# Fitting a helical minibinder to a DUF6884 protein

This site on a DUF6884 domain-containing protein from Myxococcus poses a problem of mixed chemistry. One target helix displays tryptophan and leucine among several glutamates, while the neighboring loops offer nonpolar side chains and exposed backbone. A binder has to cover the greasy surfaces without stranding polar groups away from water or a partner.

Target sequence: MSGPLRIGLVGCGKAKLEHAAPAGQLYTGSLFRGAVAVATARCGPNVMVLSAKHGLVPLEVCVEPYELSLLRLSREERQQWGELVINELEWRFIGVEEAELLVYAGAPYVDALRPHLREGWTLTEPLAGLQIGERLAWLARERAALADREAAGGVQ

Starting binder sequence: MSAIQREFIDNPERFAREILLEFARVFRKRGEKKMIERFLKYLVWRGRRVGLSEEEIEELKEKFLEGYAKAVEILKSQ

Here is the predicted structure of the unmutated complex.
């Protein structure tokens, strides 16, 4: 069924290129790459990276590599980070009354965002409750399923 | 923000009608003073992170407020 606007938010990993690159290319880990692929298939162009340093970063925007995790921020800093990321989403999607945030990120990122959700916006954690290996396996299966659906829907 | 600068300079009436009109509708519905304060705080935060001077940030805030006021006038004329 047709539903609210879907927005994919992907957490960054530790593994990064050693030079500036578009955010979608900067992070090199399998978990990140799998999450971006699934988020793109589910949300279309509305996929962005959650960065502890840069906040909300579109996939095409070049950023410098950095060493910062949300876990290294104080509780107050994490709250501020979450508020400002949600504000940026609100401005980027001004006028959208209903949205579903599909967040492919660890609990610290989700916990920082959830308190600031506006009315009509919901947050879904597709990877909740899964350990690292389970996340990788789930993403691989979901990518294959989405690829099959796209091929069936777009051919003949 | 960057769209605000470019479009405002080129065609302020169209910019207010097409871009800031939804800002004005949403802000007035949800508490205009509070929402403007939140957006200006965001402009300061983002401007600092991309290396804008304090003067450049103040200019962006002024341009937003001018365009926003125009958008409100358009809404009142409807």
């Amino acid at each position: 069924m047709s539903g609210p606007l879907r927005i994919g938010l992907v957490g960054c990993g530790k593994a990064k290129l050693e030079h500036a690159a578009p955010a979608g290319q900067l992070y090199t880990g399998s978990l990140f790459r799998g999450a971006v692929a699934v988020a793109t298939a589910r949300c279309g162009p509305n996929v962005m990276v959650l960065s502890a340093k840069h906040g909300l970063v579109p996939l095409e925007v070049c950023v410098e590599p950095y060493e910062l995790s949300l876990l290294r921020l104080s509780r107050e800093e994490r709250q501020q980070w979450g508020e400002l990321v949600i504000n940026e989403l609100e401005w980027r999607f001004i006028g959208v009354e209903e949205a579903e945030l599909l967040v492919y990120a660890g609990a610290p990122y989700v916990d920082a965002l959830r308190p600031h959700l506006r009315e009509g916006w919901t947050l879904t954690e597709p990877l909740a409750g899964l350990q690292i290996g389970e996340r990788l396996a789930w993403l691989a299966r979901e990518r294959a399923a989405l690829a099959d659906r796209e091929a069936a829907g777009g051919v003949q | 923000m960057s769209a605000i600068q470019r479009e405002f300079i080129d065609n302020p009436e169209r910019f207010a009608r097409e871009i800031l009109l939804e800002f004005a509708r949403v802000f007035r519905k949800r508490g205009e003073k509070k929402m403007i304060e939140r957006f200006l705080k965001y402009l300061v935060w983002r401007g600092r992170r991309v290396g804008l001077s304090e003067e450049e940030i103040e200019e962006l805030k002024e341009k937003f407020l001018e365009g926003y006021a125009k958008a409100v006038e358009i809404l009142k004329s409807q």

The 78-residue binder meets target W91 and I94 with its first helix, and lays its second helix along target L84, N87, E88, E90 and W91. All structures and binding effects here are computational predictions, with no experimental measurement behind them. Each trial mutates the running best, which at first is the starting design.

Trial 1. The binder receives R38G, K41S and R49G, and predicted affinity falls steeply relative to the running best. In helix 2, R38 originally hydrogen-bonds to target N87, forms a salt bridge with E90 and lies against W91. Binder K41 grazes target E83, and binder R49 bonds to the backbone of target K53. The variant cannot be placed reliably on the target. Lost arginine contacts and a helix loosened by glycine are both plausible causes.

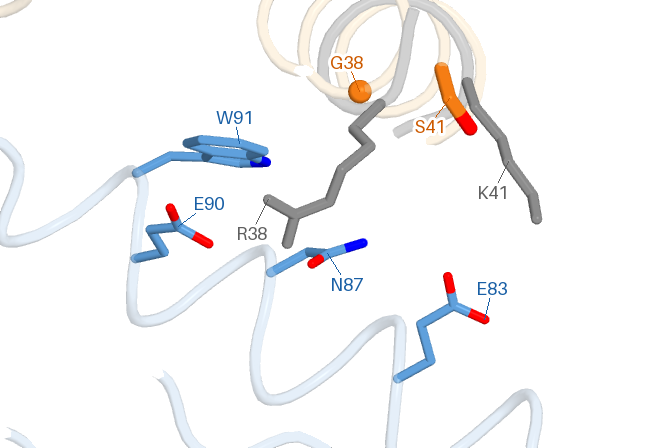
Binder R38G and K41S, overlaid on the starting pose near target E83, N87, E90 and W91, with old side chains gray, new ones orange and target residues blue. Here and below, any dashes link polar atoms that lie close in one sampled model; a bond that most other predictions lack is treated as absent in the text.

Trial 2. Judged against the running best, the variant with F27M, R38H and R46H has a far looser predicted hold. It replaces the binder's F27 ring beside target W91 and the arginines that pair with target E90 and E88. No dependable bound structure emerges. Histidine, shorter than arginine and mostly neutral, probably cannot sustain those salt bridges, although no single mutation can be blamed.

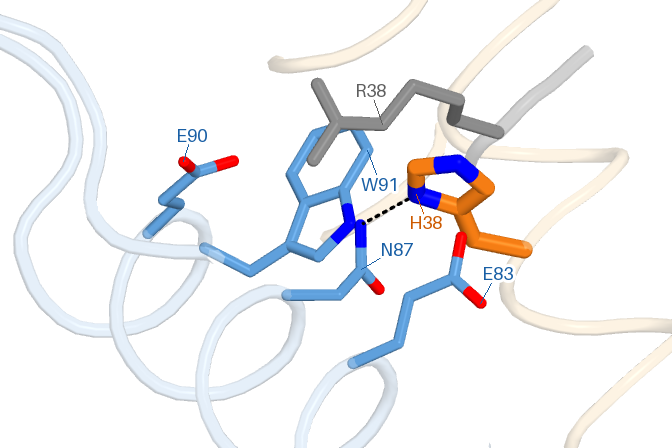
Binder R38H beside target E83, N87, E90 and W91.

Trial 3. Next to the running best, the Y42W variant is predicted to bind far better. Binder Y42, in helix 2, rests on target E88 and W91. Tryptophan keeps those neighbors, reaches target L84 and N87, and hydrogen-bonds to E88, suggesting that the larger indole suits this mixed surface by offering both area and a donor. Elsewhere, binder R46 gains hydrogen bonds to the backbone of target H54 and L56, while binder R30 loses its salt bridge to target E90. Y42W is carried forward.

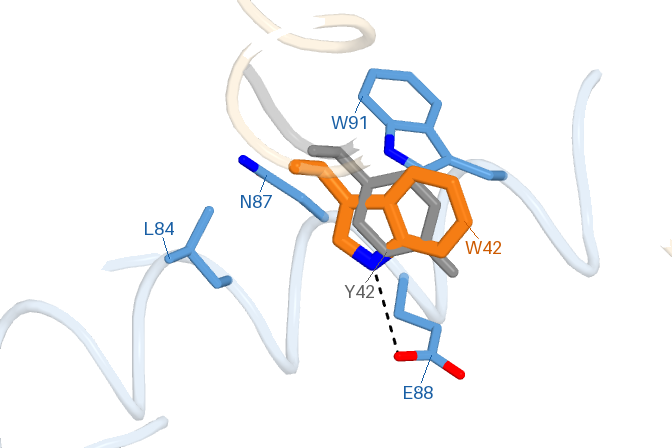
Binder Y42W among target L84, N87, E88 and W91.

Trial 4. With R46K, the modelled association seems to improve. Like arginine, lysine at this helix 2 position pairs with target E88 and bonds to the backbone of target H54 and L56, but it also packs against E88. Binder W45 now meets target W81, and binder R49 adds backbone hydrogen bonds involving target A52 and H54. The compact ammonium group may fit more easily between the target's helix and loop. R46K joins Y42W in the running best.

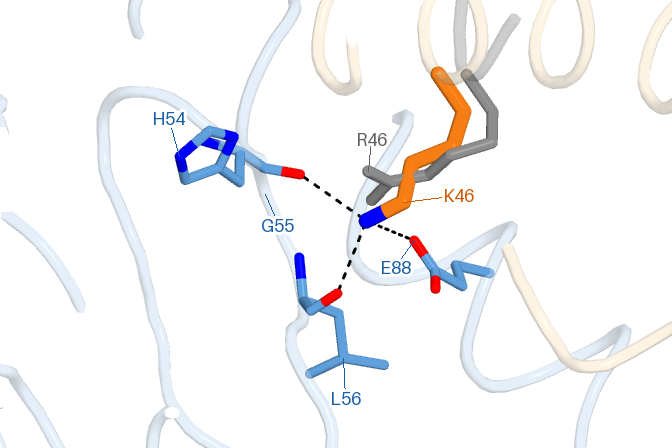
Binder R46K with target H54, G55, L56 and E88.

Trial 5. N11F, L20I and F23V enter helix 1, and predicted affinity roughly matches the running best. Binder N11 has no lasting contact, whereas F11 lies against target W91 and R92. Binder V23 keeps the phenylalanine's contact with target I94 but loses W91, and position 20 stays out of the interface. Binder A3 and I4 gain contacts with a target loop as binder E22 leaves target I94 and G95. Gains and losses may cancel, and the mutations are not kept.

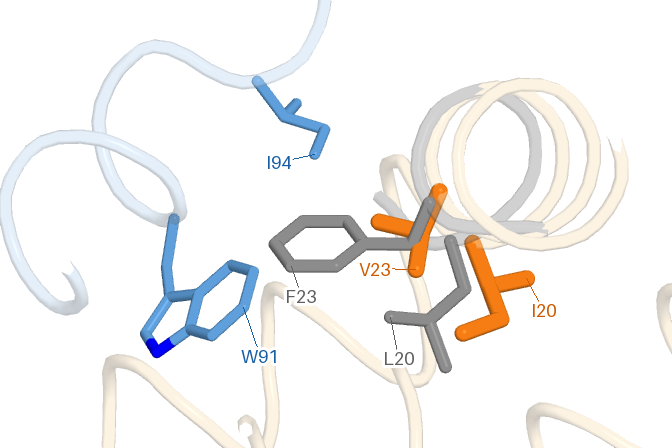
Binder F23V and L20I, shown with target W91 and I94.

Trial 6. The R38I variant's computed hold is far looser than that of the running best. Isoleucine can supply neither the arginine's hydrogen bond to target N87 nor its salt bridge to target E90. That loss is a likely cause, though the variant's placement is too uncertain for new contacts to be described.

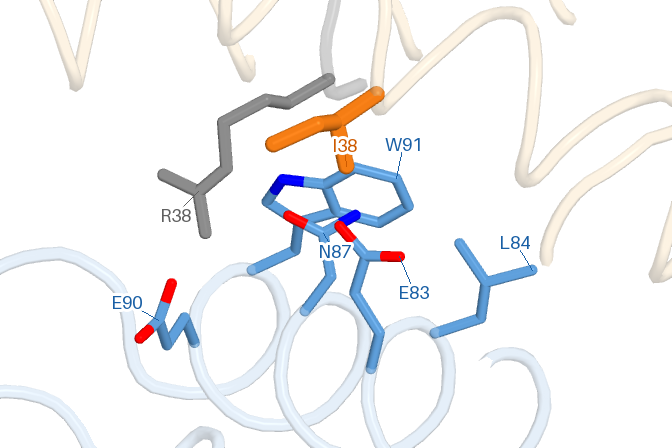
Binder R38I near target E83, L84, N87, E90 and W91.

Trial 7. Next to the running best, the R38V variant is expected to bind far worse. Valine still touches target W91, but the polar links to target N87 and E90 disappear. Binder K41 gains contact with target L84, and binder R49 loses its bond to the backbone of target A52. Together with R38I, this suggests that a small nonpolar side chain cannot replace arginine's reach and charge; branching near the backbone may also strain the helix.

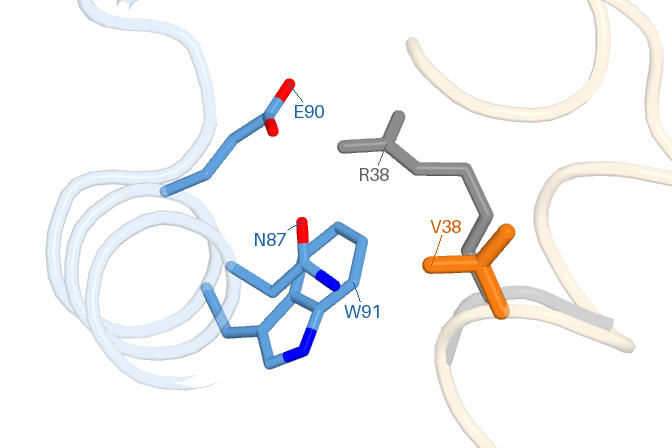
Binder R38V facing target N87, E90 and W91.

Trial 8. With F23M, W42F and K46R, the predicted association seems to deteriorate sharply. No trustworthy bound arrangement is found, so any explanation rests on the old contacts. Methionine removes a binder ring from target W91 and I94, phenylalanine lacks the indole's donor for target E88, and K46R reverses the favorable mutation of trial 4. Each may contribute.

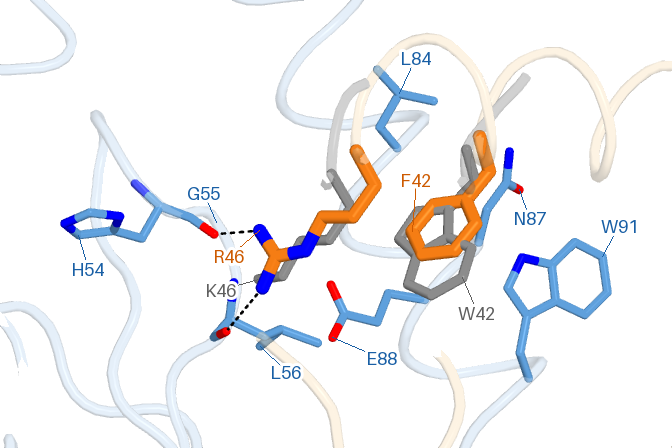
Binder W42F and K46R with target H54, L56, L84, E88 and W91.

Trial 9. K41T on the binder leaves computed affinity about level with the running best. The helix 2 lysine forms a salt bridge with target E83, whereas threonine only brushes target L84. That bridge appears to add little, perhaps because water competes well for both charges. K41 stays.

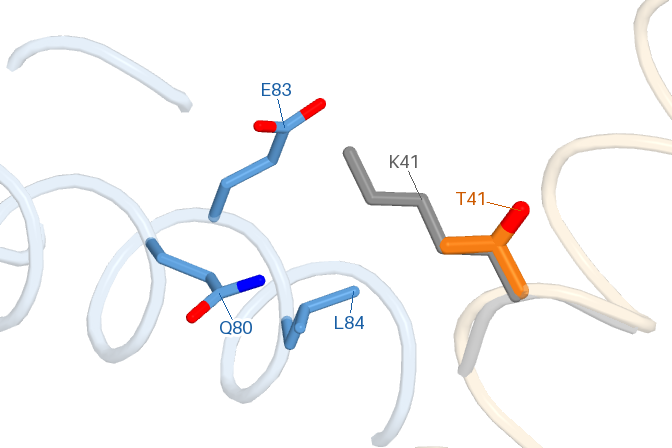
Binder K41T near target Q80, E83 and L84.

Trial 10. Judged against the running best, the variant with N11F, P12V and F23V has a firmer predicted hold. In helix 1, F11 again reaches target W91 and R92 where asparagine makes no steady contact, while V23 gives up W91 and only skims I94. Binder A3 settles on target C62, and binder I4 on target V57 and V61. Binder E22 loses its packing on target I94 and G95, and binder R49 a backbone bond to target H54. This variant differs from that of trial 5 only in carrying P12V instead of L20I, and neither position steadily touches the target, so direct contacts do not explain the difference. Removing proline may let the helix form more regularly. All three mutations are carried forward.

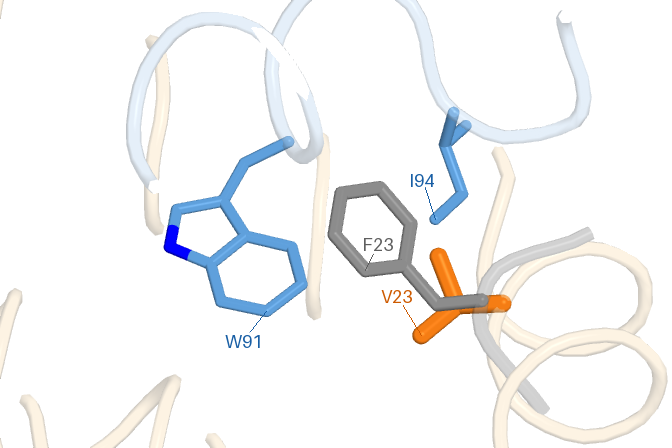
Binder F23V beside target W91 and I94.

Trial 11. The variant with V23R, R38W and F39L is predicted to bind worse than the running best. Binder R23 turns a glancing touch on target I94 into packing and a backbone hydrogen bond. Binder W38 and L39 both remain against target W91, but the arginine's links to target N87 and E90 are gone. Their loss fits the earlier results at position 38, although this trial does not isolate it.

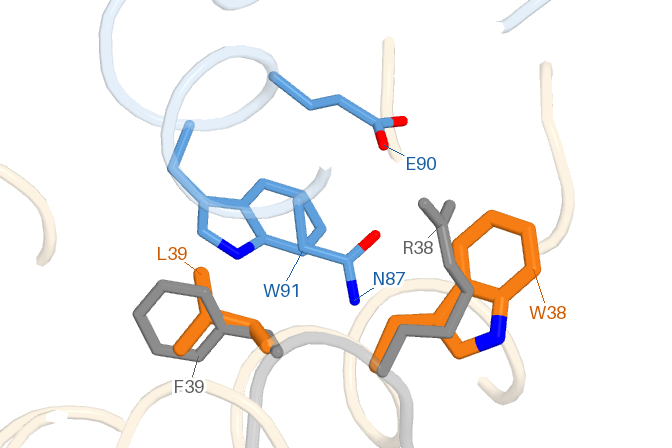
Binder R38W and F39L with target N87, E90 and W91.

Trial 12. With M35N, the modelled association seems to hold. Methionine in helix 2 lies against target W91, which the shorter, polar asparagine hardly reaches, and binder V26 picks up target G95. The methionine contact appears either minor or readily offset. The running best is unchanged.

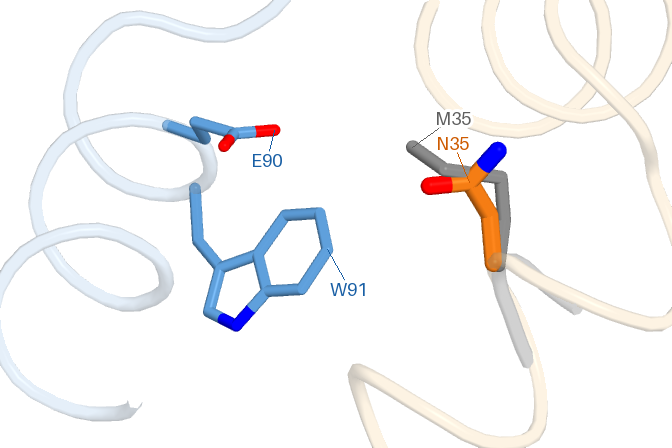
Binder M35N near target E90 and W91.

Trial 13. The binder takes E22K, and predicted affinity stays close to that of the running best. The helix 1 glutamate merely grazes target G95, while lysine rests on target I94 and bonds to its backbone. Binder R30 also regains a salt bridge with target E90. The added contacts bring no clear benefit, possibly because ordering flexible side chains has its own cost, and E22 stays.

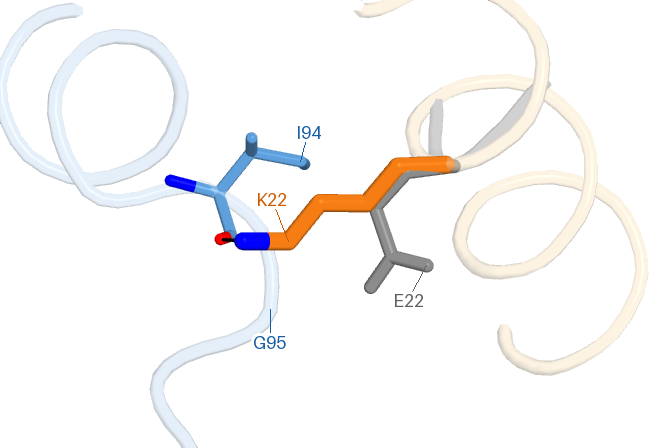
Binder E22K beside target I94 and G95.

Trial 14. Against the running best, the F39W variant's computed hold is neither clearly firmer nor looser. Either ring at this helix 2 position meets target W91, and binder W42 picks up packing against target N87. Unlike the enlargement at position 42, this one finds no new partner of its own, which may explain the result. F39 is retained.

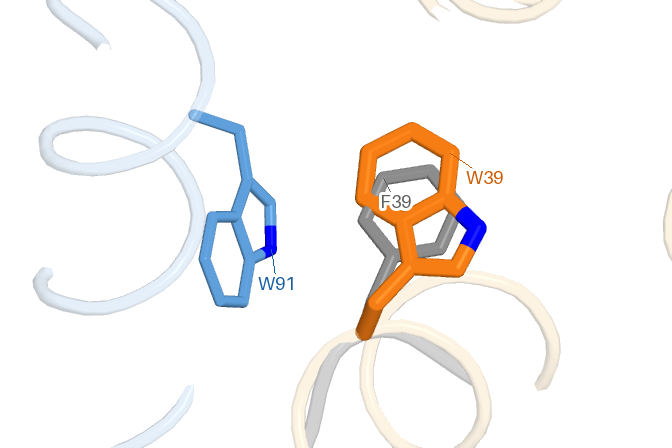
Binder F39W against target W91.

Trial 15. Next to the running best, the G51D variant is predicted to bind about equally well. The glycine sits in a binder loop without lasting target contact, and aspartate only just reaches target K53. Despite the opposite charges, no salt bridge appears, and the mutation is not kept.

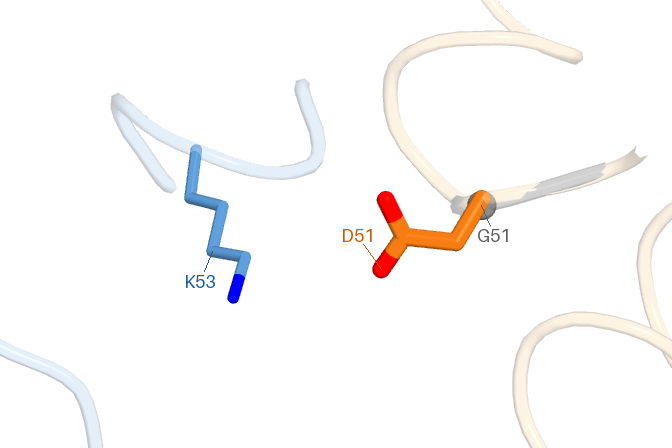
Binder G51D near target K53.

Trial 16. With I4A, the computed association seems to hold. Near the start of helix 1, isoleucine covers target V57, V61 and V63, whereas alanine lightly touches V61, C62 and V63. Binder F15 loses target I94, and binder R49 recovers a backbone bond to target H54. This valine patch apparently does not demand a bulky partner. I4 remains in the running best.

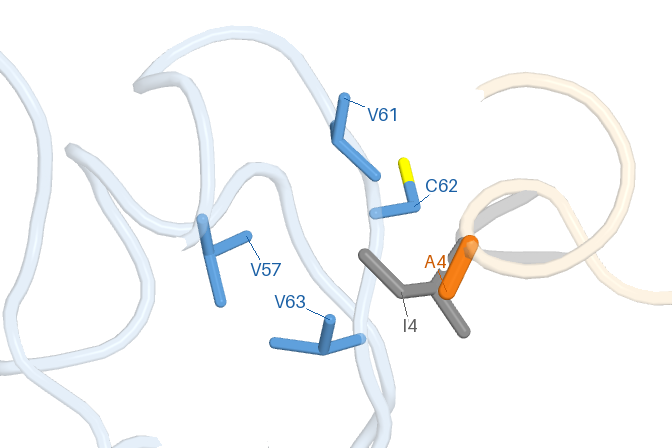
Binder I4A with target V57, V61, C62 and V63.

Trial 17. E7Y, M35H and F39D go into the binder, and predicted affinity drops far below that of the running best. Binder Y7, in helix 1, stays against target P58 and V61 but trades a salt bridge with target R92 for a hydrogen bond. Binder H35 no longer holds target W91, and D39 puts a carboxylate against that ring in place of phenylalanine. Binder I4, F15 and F27 lose target V63, I94 and W91, respectively. Burying charge in a nonpolar cluster is a plausible cause, but the mutations are not tested separately.

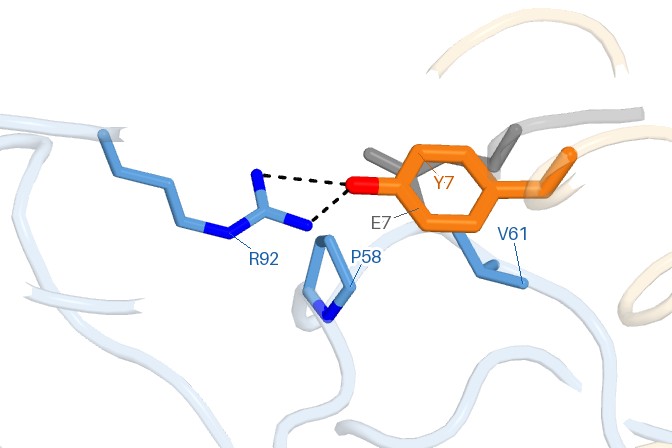
Binder E7Y beside target P58, V61 and R92.

Trial 18. Judged against the running best, the variant with A3E, E22K and E73R has much the same predicted hold. Binder E3 keeps alanine's contact with target C62 and adds a bond to its backbone. Binder K22 engages target I94 as in trial 13, and position 73, in helix 3, remains outside the interface. Extra hydrogen bonds to these loops seem to add little, and none of the mutations is kept.

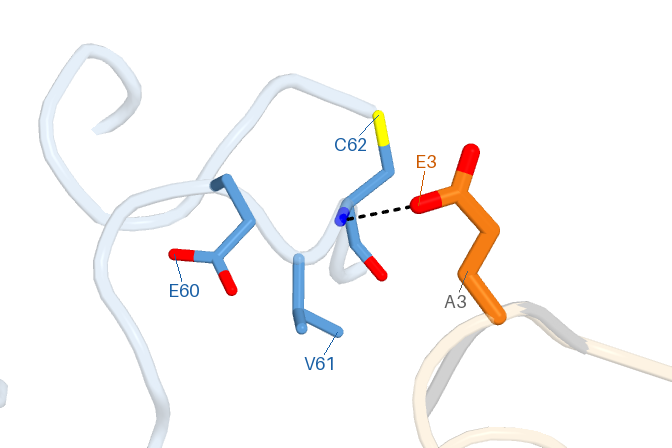
Binder A3E near target E60, V61 and C62.

The best design overall is that of trial 10. It carries N11F, P12V, F23V, Y42W and R46K, and is predicted to bind far better than the start, with a confidently modelled interface.

Final binder sequence: MSAIQREFIDFVERFAREILLEVARVFRKRGEKKMIERFLKWLVWKGRRVGLSEEEIEELKEKFLEGYAKAVEILKSQ

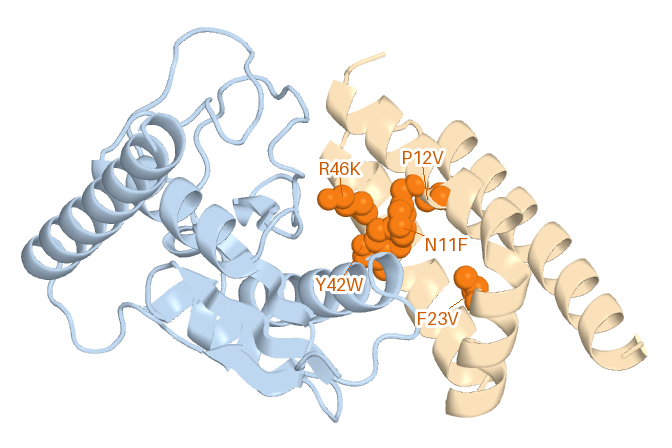
The whole final complex, with the target pale blue, the binder pale orange and side chains that differ from the start as orange spheres.

On this target, the predictions favor a second binder helix whose side chains combine packing with polar bonding. Position 38 calls for arginine, spanning target N87, E90 and W91. Position 42 does best with tryptophan, covering target L84 and W91 while bonding to E88, and position 46 with lysine, linking target E88 to the backbone of H54 and L56. In helix 1, F11, V12 and V23 are favored as a set, with F11 joining binder F15, F27 and F39 around target W91.

Binder positions 4, 22, 35, 41 and 51 tolerate the single mutations tried, and position 39 accepts phenylalanine or tryptophan. The predictions argue most clearly against replacing binder R38. Less directly, because the evidence comes from combined mutations, they argue against glycines in helix 2, phenylalanine at position 42, and a negative charge at position 39 beside target W91.